Q: The target is a DUF1310 family protein from Carnobacteriaceae, possibly a single domain: MKKIIKYATALSTIVLAGTAYQYKKQLDKQHLCDTILSNAKTDSRLQGHVVGSFINMTKEYSDVFDMNVFVGGVTTTQYTYDFVADAQTGALLALHQQIRL

The starting nanobody, numbered sequentially, is: EVQLVESGGGTVQPGGSLRLSCEVSGTVRFILRAGWDRQAPGKQRELVATIAGLSFTFYADSVKGRFAISRDKDKNTVYLEMNNLKPEDTAVYYCDVVFIPSGTRRTSDSWGQGTQVTVSS

Co-folded model of the target and the binder:
């Protein structure tokens, strides 16, 4: 019998105090990351029902894609998926299906 | 082509500490996610800790506050610091990664062969 693996807790958002510019910049990033998560959770390649998701809001440069990316994941009742998204546009660049242990 | 080499396992007394390392060797261009699972004799394999990208971490409830996962991008190495070890932590610990190898844009995954951790009272 397979067990459902849940990732803990909602994504933490850091709201920078101090300036309107920094606050707006953080809100734009949060909005993009929320959009990426929404698209990943509704991607037609997913099998099963979504039980969790996350996105790492700290960008990472990837020389594979020659750009900064966000990485994250979606967990369903059947599989764990990992994704990579373009940090500028939010386009999903990769979606990897794992067999849950 | 891509190999995972775990090290740092061993035998410690309860309350002790160990640091596991997983060195990812070969033609790896990008690691999306890495983690540690464990399997004790007669039990199912269970997730211990995972790190997505360089900094986003998740832990099993049984190890929260005691274990810490991290990565060193420059060395392609995944670490698990284990503190305040308990007999219940005795298991074979496996490193796993989701990655993109050199020469492709396709994702792949791999598991190590495991390292034994024994906490004897």

A: All structures and effects here are computed rather than measured, with each outcome resting on how a model rates the predicted interface.

Q: The first variant is F56L-style shrinkage at two sites, F56->L + R106->G. The binder's F56, in CDR2, lies against target F54 and N56, while R106 in CDR3 has no steady contact. What happens?

A: It is disfavored by the calculation, and the starting design remains the parent sequence. No reliable binding arrangement emerges, so the contacts cannot say which edit is responsible.

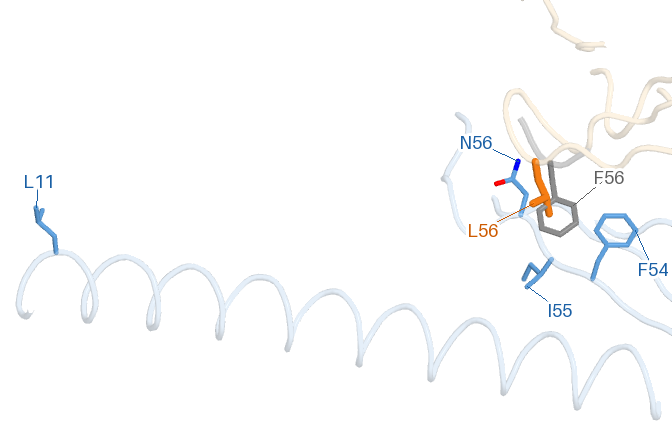
F56->L near target F54 and N56, with the old side chain gray, the new one orange and target residues blue. Dashes in these pictures mark polar contacts in a single prediction; some don't hold up in repeat predictions, and the text doesn't count them.

Q: What about A52->V + S55->D in CDR2? A52 touches target F54 and hydrogen-bonds through its backbone to target N56, which S55 also bonds to.

A: The modelled interaction gets stronger, and both edits enter the parent sequence. V52 keeps alanine's contacts and reaches target V71, while D55 adds a hydrogen bond to target T58. Binder R33 now rests against target Q98, though framework R45 and W111 leave target L101. Fuller hydrophobic packing and the added polar bond may both contribute.

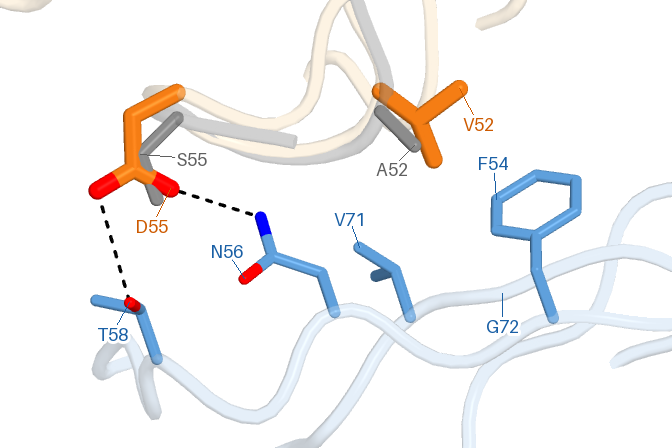
A52->V + S55->D beside target F54, N56, T58 and V71.

Q: Next is G53->K + D109->S. G53 in CDR2 grazes target N56, E60 and V71, and D109 in CDR3 hydrogen-bonds to target H96.

A: This comes out far behind in the prediction, with no dependable placement on the target. Lysine may not fit where glycine sat, and serine may be a poorer partner for H96, but the effects cannot be separated.

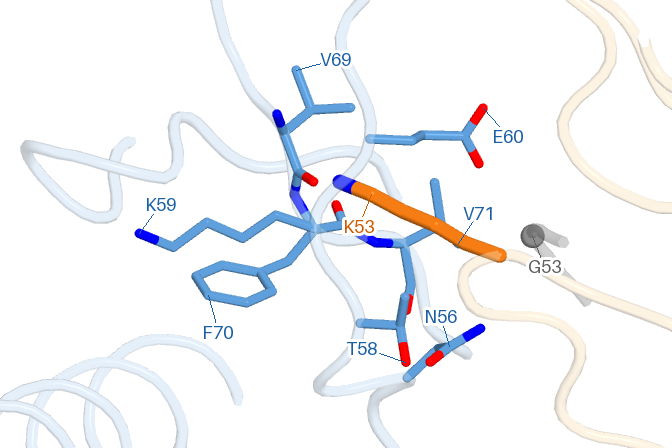
G53->K laid onto the parent's pose, near target N56, E60 and V71.

Q: And F30->L + G53->A + D109->N? F30 in CDR1 nestles among target E60, S62, V69 and V71, while G53 and D109 sit as before.

A: The combination is predicted to diminish binding sharply, and the model cannot settle on a complex. Though each edit looks modest, together they remove a broad aromatic ring, add bulk at a glycine and take away a charge. Any of these could matter.

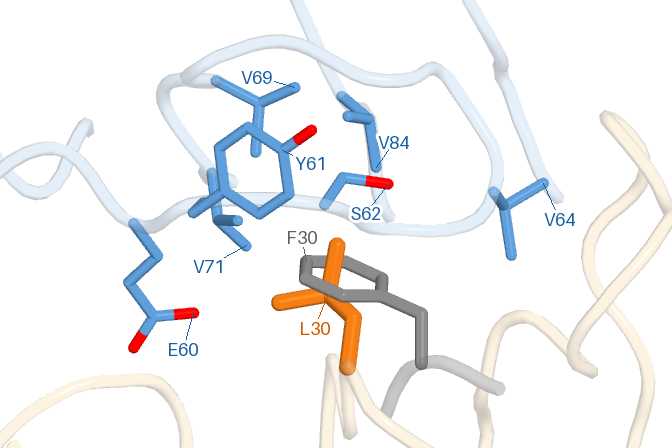
F30->L among target E60, S62, V69 and V71.

Q: How does L32->F + R105->N + D109->S fare? L32 in CDR1 touches target V84. R105 in CDR3 lies along target V64 and F65 and bonds to the V64 backbone, and D109 bonds to target H96.

A: It is strongly disfavored. F32 still meets V84, but N105 only brushes V64 and S109 has no lasting contact. The shorter side chains probably loosen CDR3's hold, although a cost from F32 cannot be excluded.

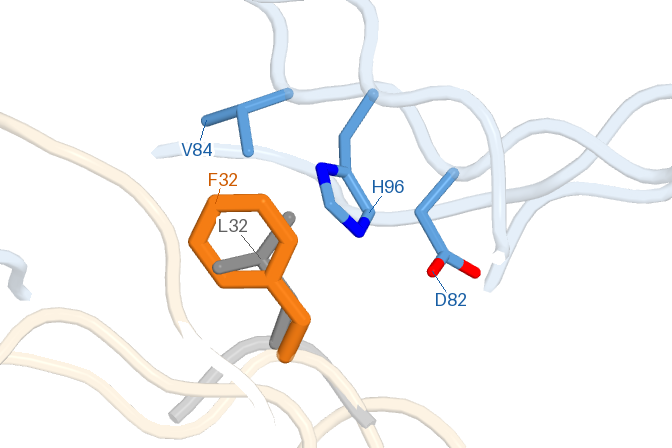
L32->F with target D82, V84 and H96.

Q: Now V98->A alone. In the parent sequence this CDR3 valine rests against target H96.

A: The edit is predicted to be beneficial and is carried forward. A98 only skims target D82 and H96. Binder W111 regains target L101, while binder T107 loses its hydrogen bond to H96. A smaller side chain may let the surfaces settle together, but the contacts offer no clear explanation.

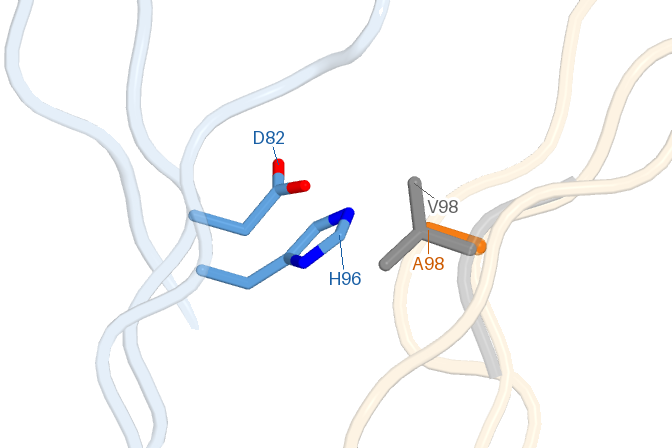
V98->A next to target D82 and H96.

Q: What of D55->N + I100->L? D55 hydrogen-bonds to target N56 and T58, and I100 in CDR3 sits against target V64 and F65.

A: The modelled interaction gets weaker. Both replacements keep those contacts, but binder R105 loses its bond to the V64 backbone. Target R100 forms salt bridges with binder D37 and D96 while also approaching the like-charged binder R33. The lost bond or that repulsion might outweigh the gains, and neither edit can be singled out.

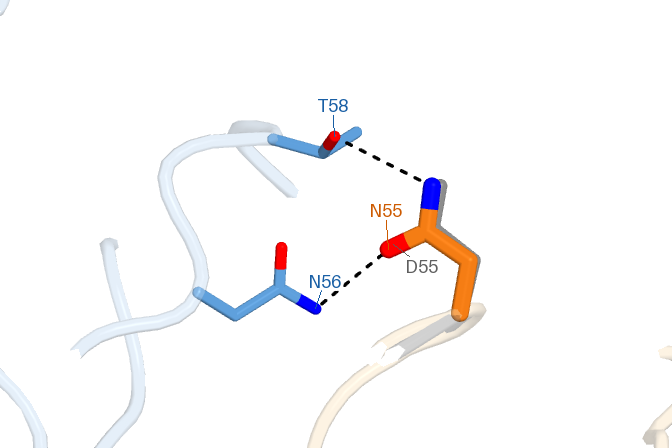
D55->N with target N56 and T58.

Q: Take F30->L + F56->Y + D109->W. F30 covers target E60, S62, V69 and V71, F56 meets target F54 and N56, and D109 bonds to target H96 and touches I99.

A: The calculation disfavors this heavily and finds no convincing pose. As in the earlier variant with L30, the ring at 30 and the aspartate at 109 disappear together, so their importance remains entangled.

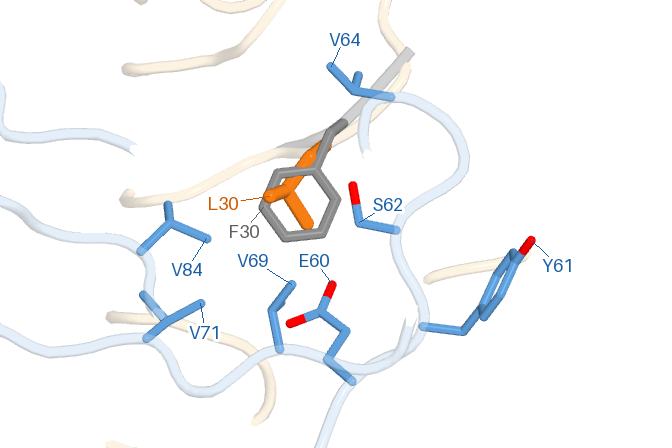
F30->L near target S62, V69 and V71.

Q: Then comes F56->L + F58->K in CDR2. F56 contacts target F54 and N56, and F58 currently has no consistent partner.

A: The pair is predicted to be about neutral, so the parent sequence stays. L56 keeps both contacts, and K58 leans on target F54, presumably through its hydrocarbon stem. Position 56 appears not to need a ring, which casts some suspicion on R106->G in the first variant, though the parent differed then.

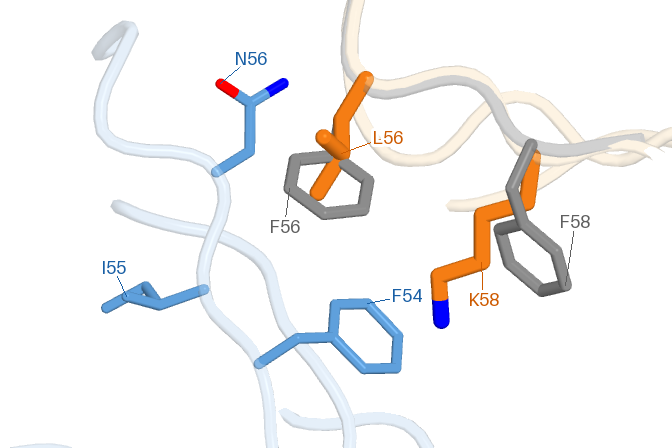
F56->L + F58->K by target F54, I55 and N56.

Q: What happens with G53->E + L54->F? G53 lightly touches target N56, E60 and V71, and binder L54 rests on E60.

A: It falls far behind in the prediction, without a trustworthy docked structure. Lysine, alanine and glutamate at 53 have now all accompanied large losses, suggesting little room or a backbone shape that needs glycine. Each came with other edits, however.

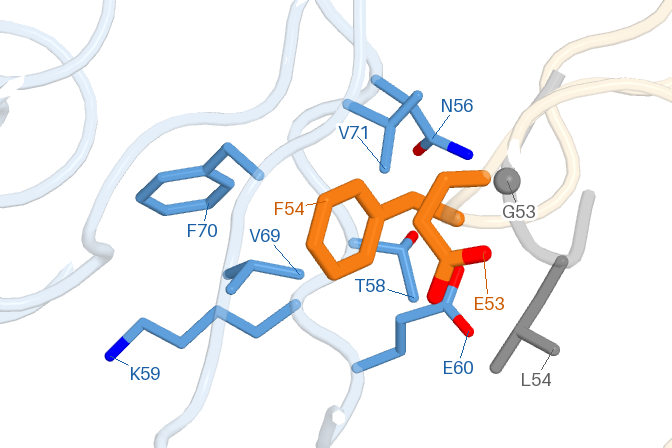
G53->E + L54->F laid onto the parent's pose, near target N56, E60 and V71.

Q: Consider V52->W by itself. The valine contacts target F54 and V71, and its backbone bonds to target N56.

A: This is predicted to be deleterious. W52 keeps F54 and the backbone bond and even adds a hydrogen bond to target D82, but it loses V71. A compact side chain seems to suit this hydrophobic spot better than a large ring system.

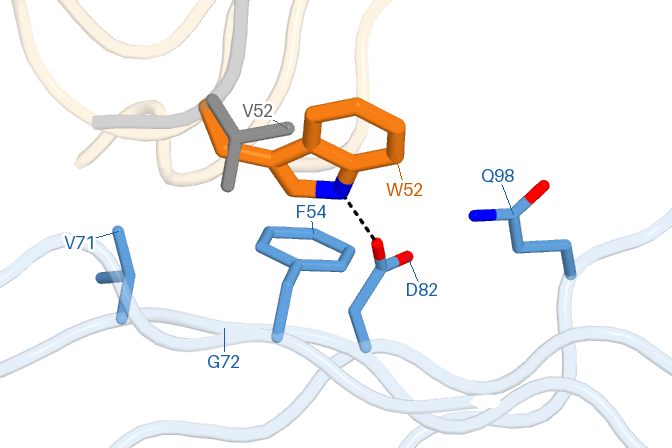
V52->W among target F54, V71 and D82.

Q: And R33->L + R105->Y? R33 in CDR1 forms a salt bridge with target D82 and touches Q98. R105 lines target V64 and F65 and bonds to the V64 backbone.

A: The modelled interaction gets much weaker, and the binder's position becomes uncertain. Leucine cannot pair with an acid, and tyrosine may not reproduce arginine's flexible reach to the backbone, so either loss could be costly.

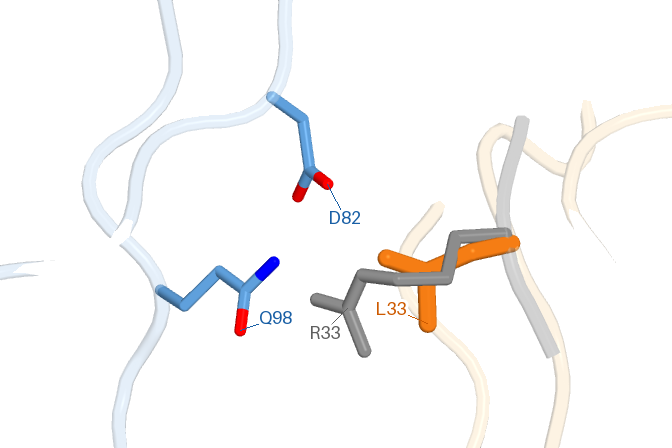
R33->L laid onto the parent's pose, facing target D82 and Q98.

Q: How about F56->L + S102->D + S108->I? F56 lies against target F54 and N56. In CDR3, S102 has no stable contact and S108 just brushes target H96.

A: The calculation favors this variant, and all three edits join the parent sequence. L56 touches only N56, neither D102 nor I108 holds a steady contact, and binder D109 comes near the like-charged target D82. These contacts do not explain the gain. An effect on CDR3's shape is possible, but no edit can take the credit.

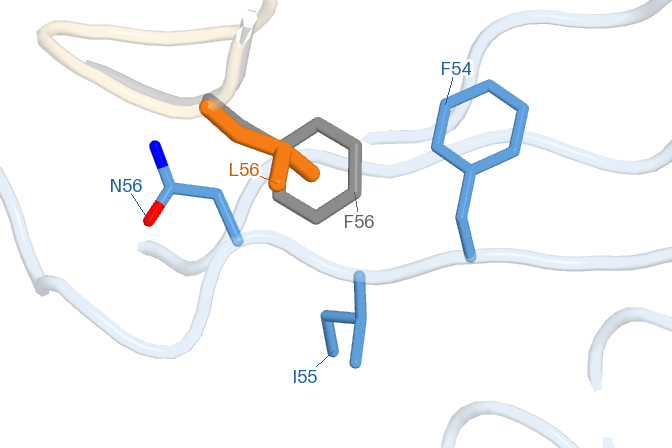
F56->L alongside target F54, I55 and N56.

Q: Next, R29->Y + R33->Q + L56->A. R29 in CDR1 bonds to the backbone of target D63 and contacts D63 and V64. R33 pairs with target D82 and touches Q98, and L56 meets target N56.

A: A large drop in binding is predicted. The pose shifts, with Y29 scarcely reaching V64, Q33 touching D82 and Q98 without a salt bridge, and A56 contacting target F54. Binder V52 loses V71 and its bond to N56, and D55 loses its bond to T58. Removing the CDR1 arginines may unseat CDR2 as well, though A56 could contribute.

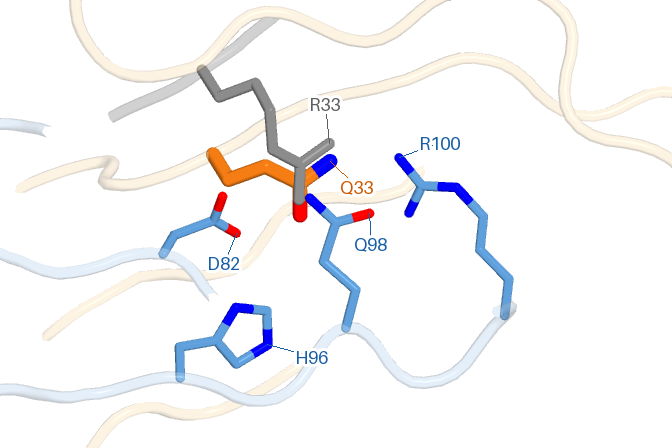
R33->Q near target D82 and Q98.

Q: What does D55->Y do alone? The aspartate hydrogen-bonds to target N56 and T58.

A: It comes out far behind. Y55 makes no sustained contact, so both bonds are gone. Serine, aspartate and asparagine all bonded here, which suggests this target loop suits a short polar side chain.

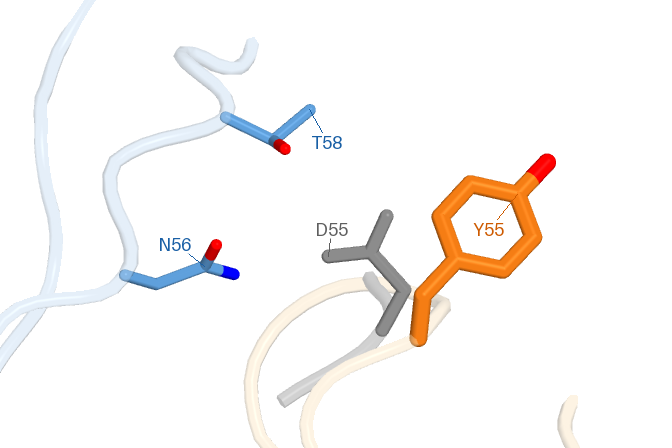
D55->Y by target N56 and T58.

Q: And V52->H + L56->T + T107->H? V52 sits against target F54 and V71 and bonds to N56, L56 touches target N56, and T107 in CDR3 touches target H96.

A: These edits are predicted to be highly deleterious, leaving no well-defined complex. A polar ring at 52 may fit poorly, consistent with the tryptophan result, but the other edits could be equally responsible.

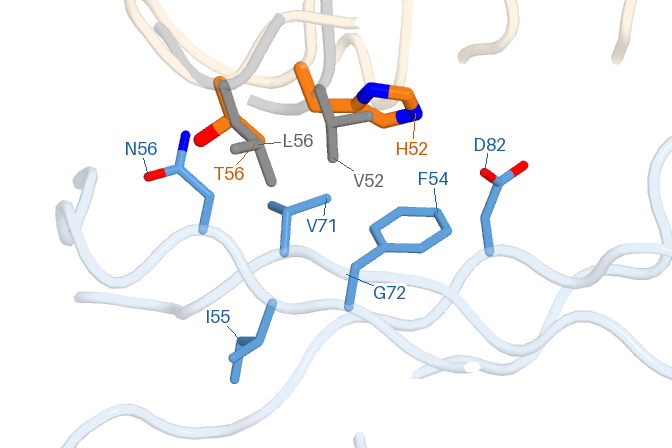
V52->H + L56->T laid onto the parent's pose, near target F54, N56 and V71.

Q: What about D109->S alone? D109 bonds to target H96 and the backbone of I99, rests against I99, and lies near the like-charged D82.

A: The edit is predicted to diminish binding, and the parent sequence is retained. S109 keeps only the H96 bond. Losing the hold on I99 apparently costs more than relieving the repulsion gains. This may account for part of the earlier losses involving position 109.

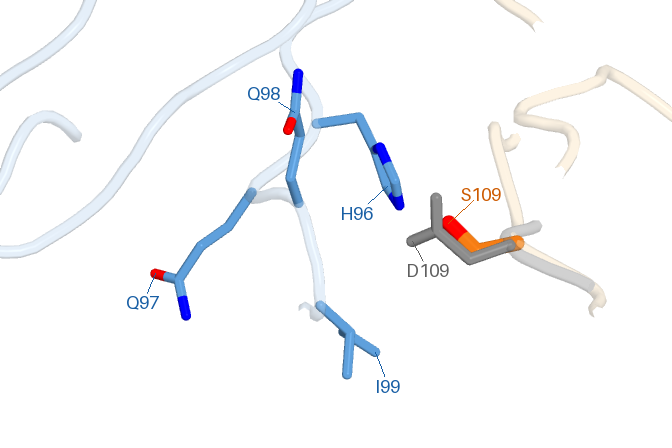
D109->S with target H96, Q98 and I99.

Q: Which design ranks best overall?

A: The parent sequence carrying A52->V + S55->D + F56->L + V98->A + S102->D + S108->I comes out far ahead of the start, with a confidently predicted interface: EVQLVESGGGTVQPGGSLRLSCEVSGTVRFILRAGWDRQAPGKQRELVATIVGLDLTFYADSVKGRFAISRDKDKNTVYLEMNNLKPEDTAVYYCDVAFIPDGTRRTIDSWGQGTQVTVSS

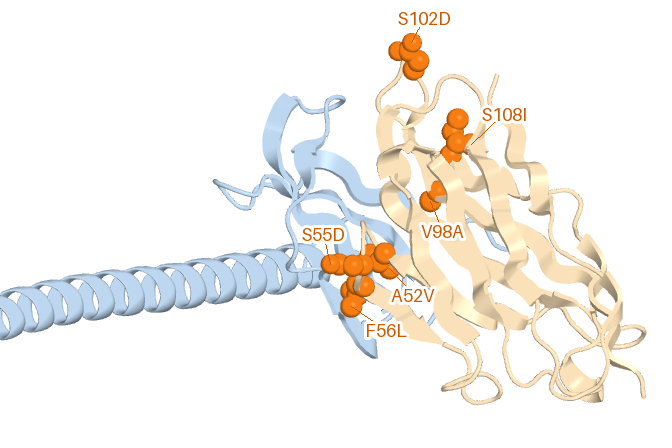
The whole final complex, with the target pale blue, the binder pale orange and side chains that differ from the start as orange spheres.

Q: What does this target want from a binder?

A: Single edits give the clearest guidance. The predictions favor compact valine at 52 against target F54 and V71, short polar aspartate at 55 for target N56 and T58, small alanine at 98, and aspartate at 109 for target H96 and I99.

Combined edits suggest, less firmly, keeping aromatic F30 over target V69 and V71, glycine at 53, R33 paired with target D82, and R29 and R105 reaching the target backbone at D63 and V64. Binder I100 supplies hydrophobic contact with target V64 and F65, and the unedited framework K73 forms a salt bridge with target E60.

Position 56 appears to accept leucine or phenylalanine. The predictions argue against bulky rings at 52 and 55, against serine at 109 and, more tentatively, against adding a side chain at 53 or replacing the interface arginines.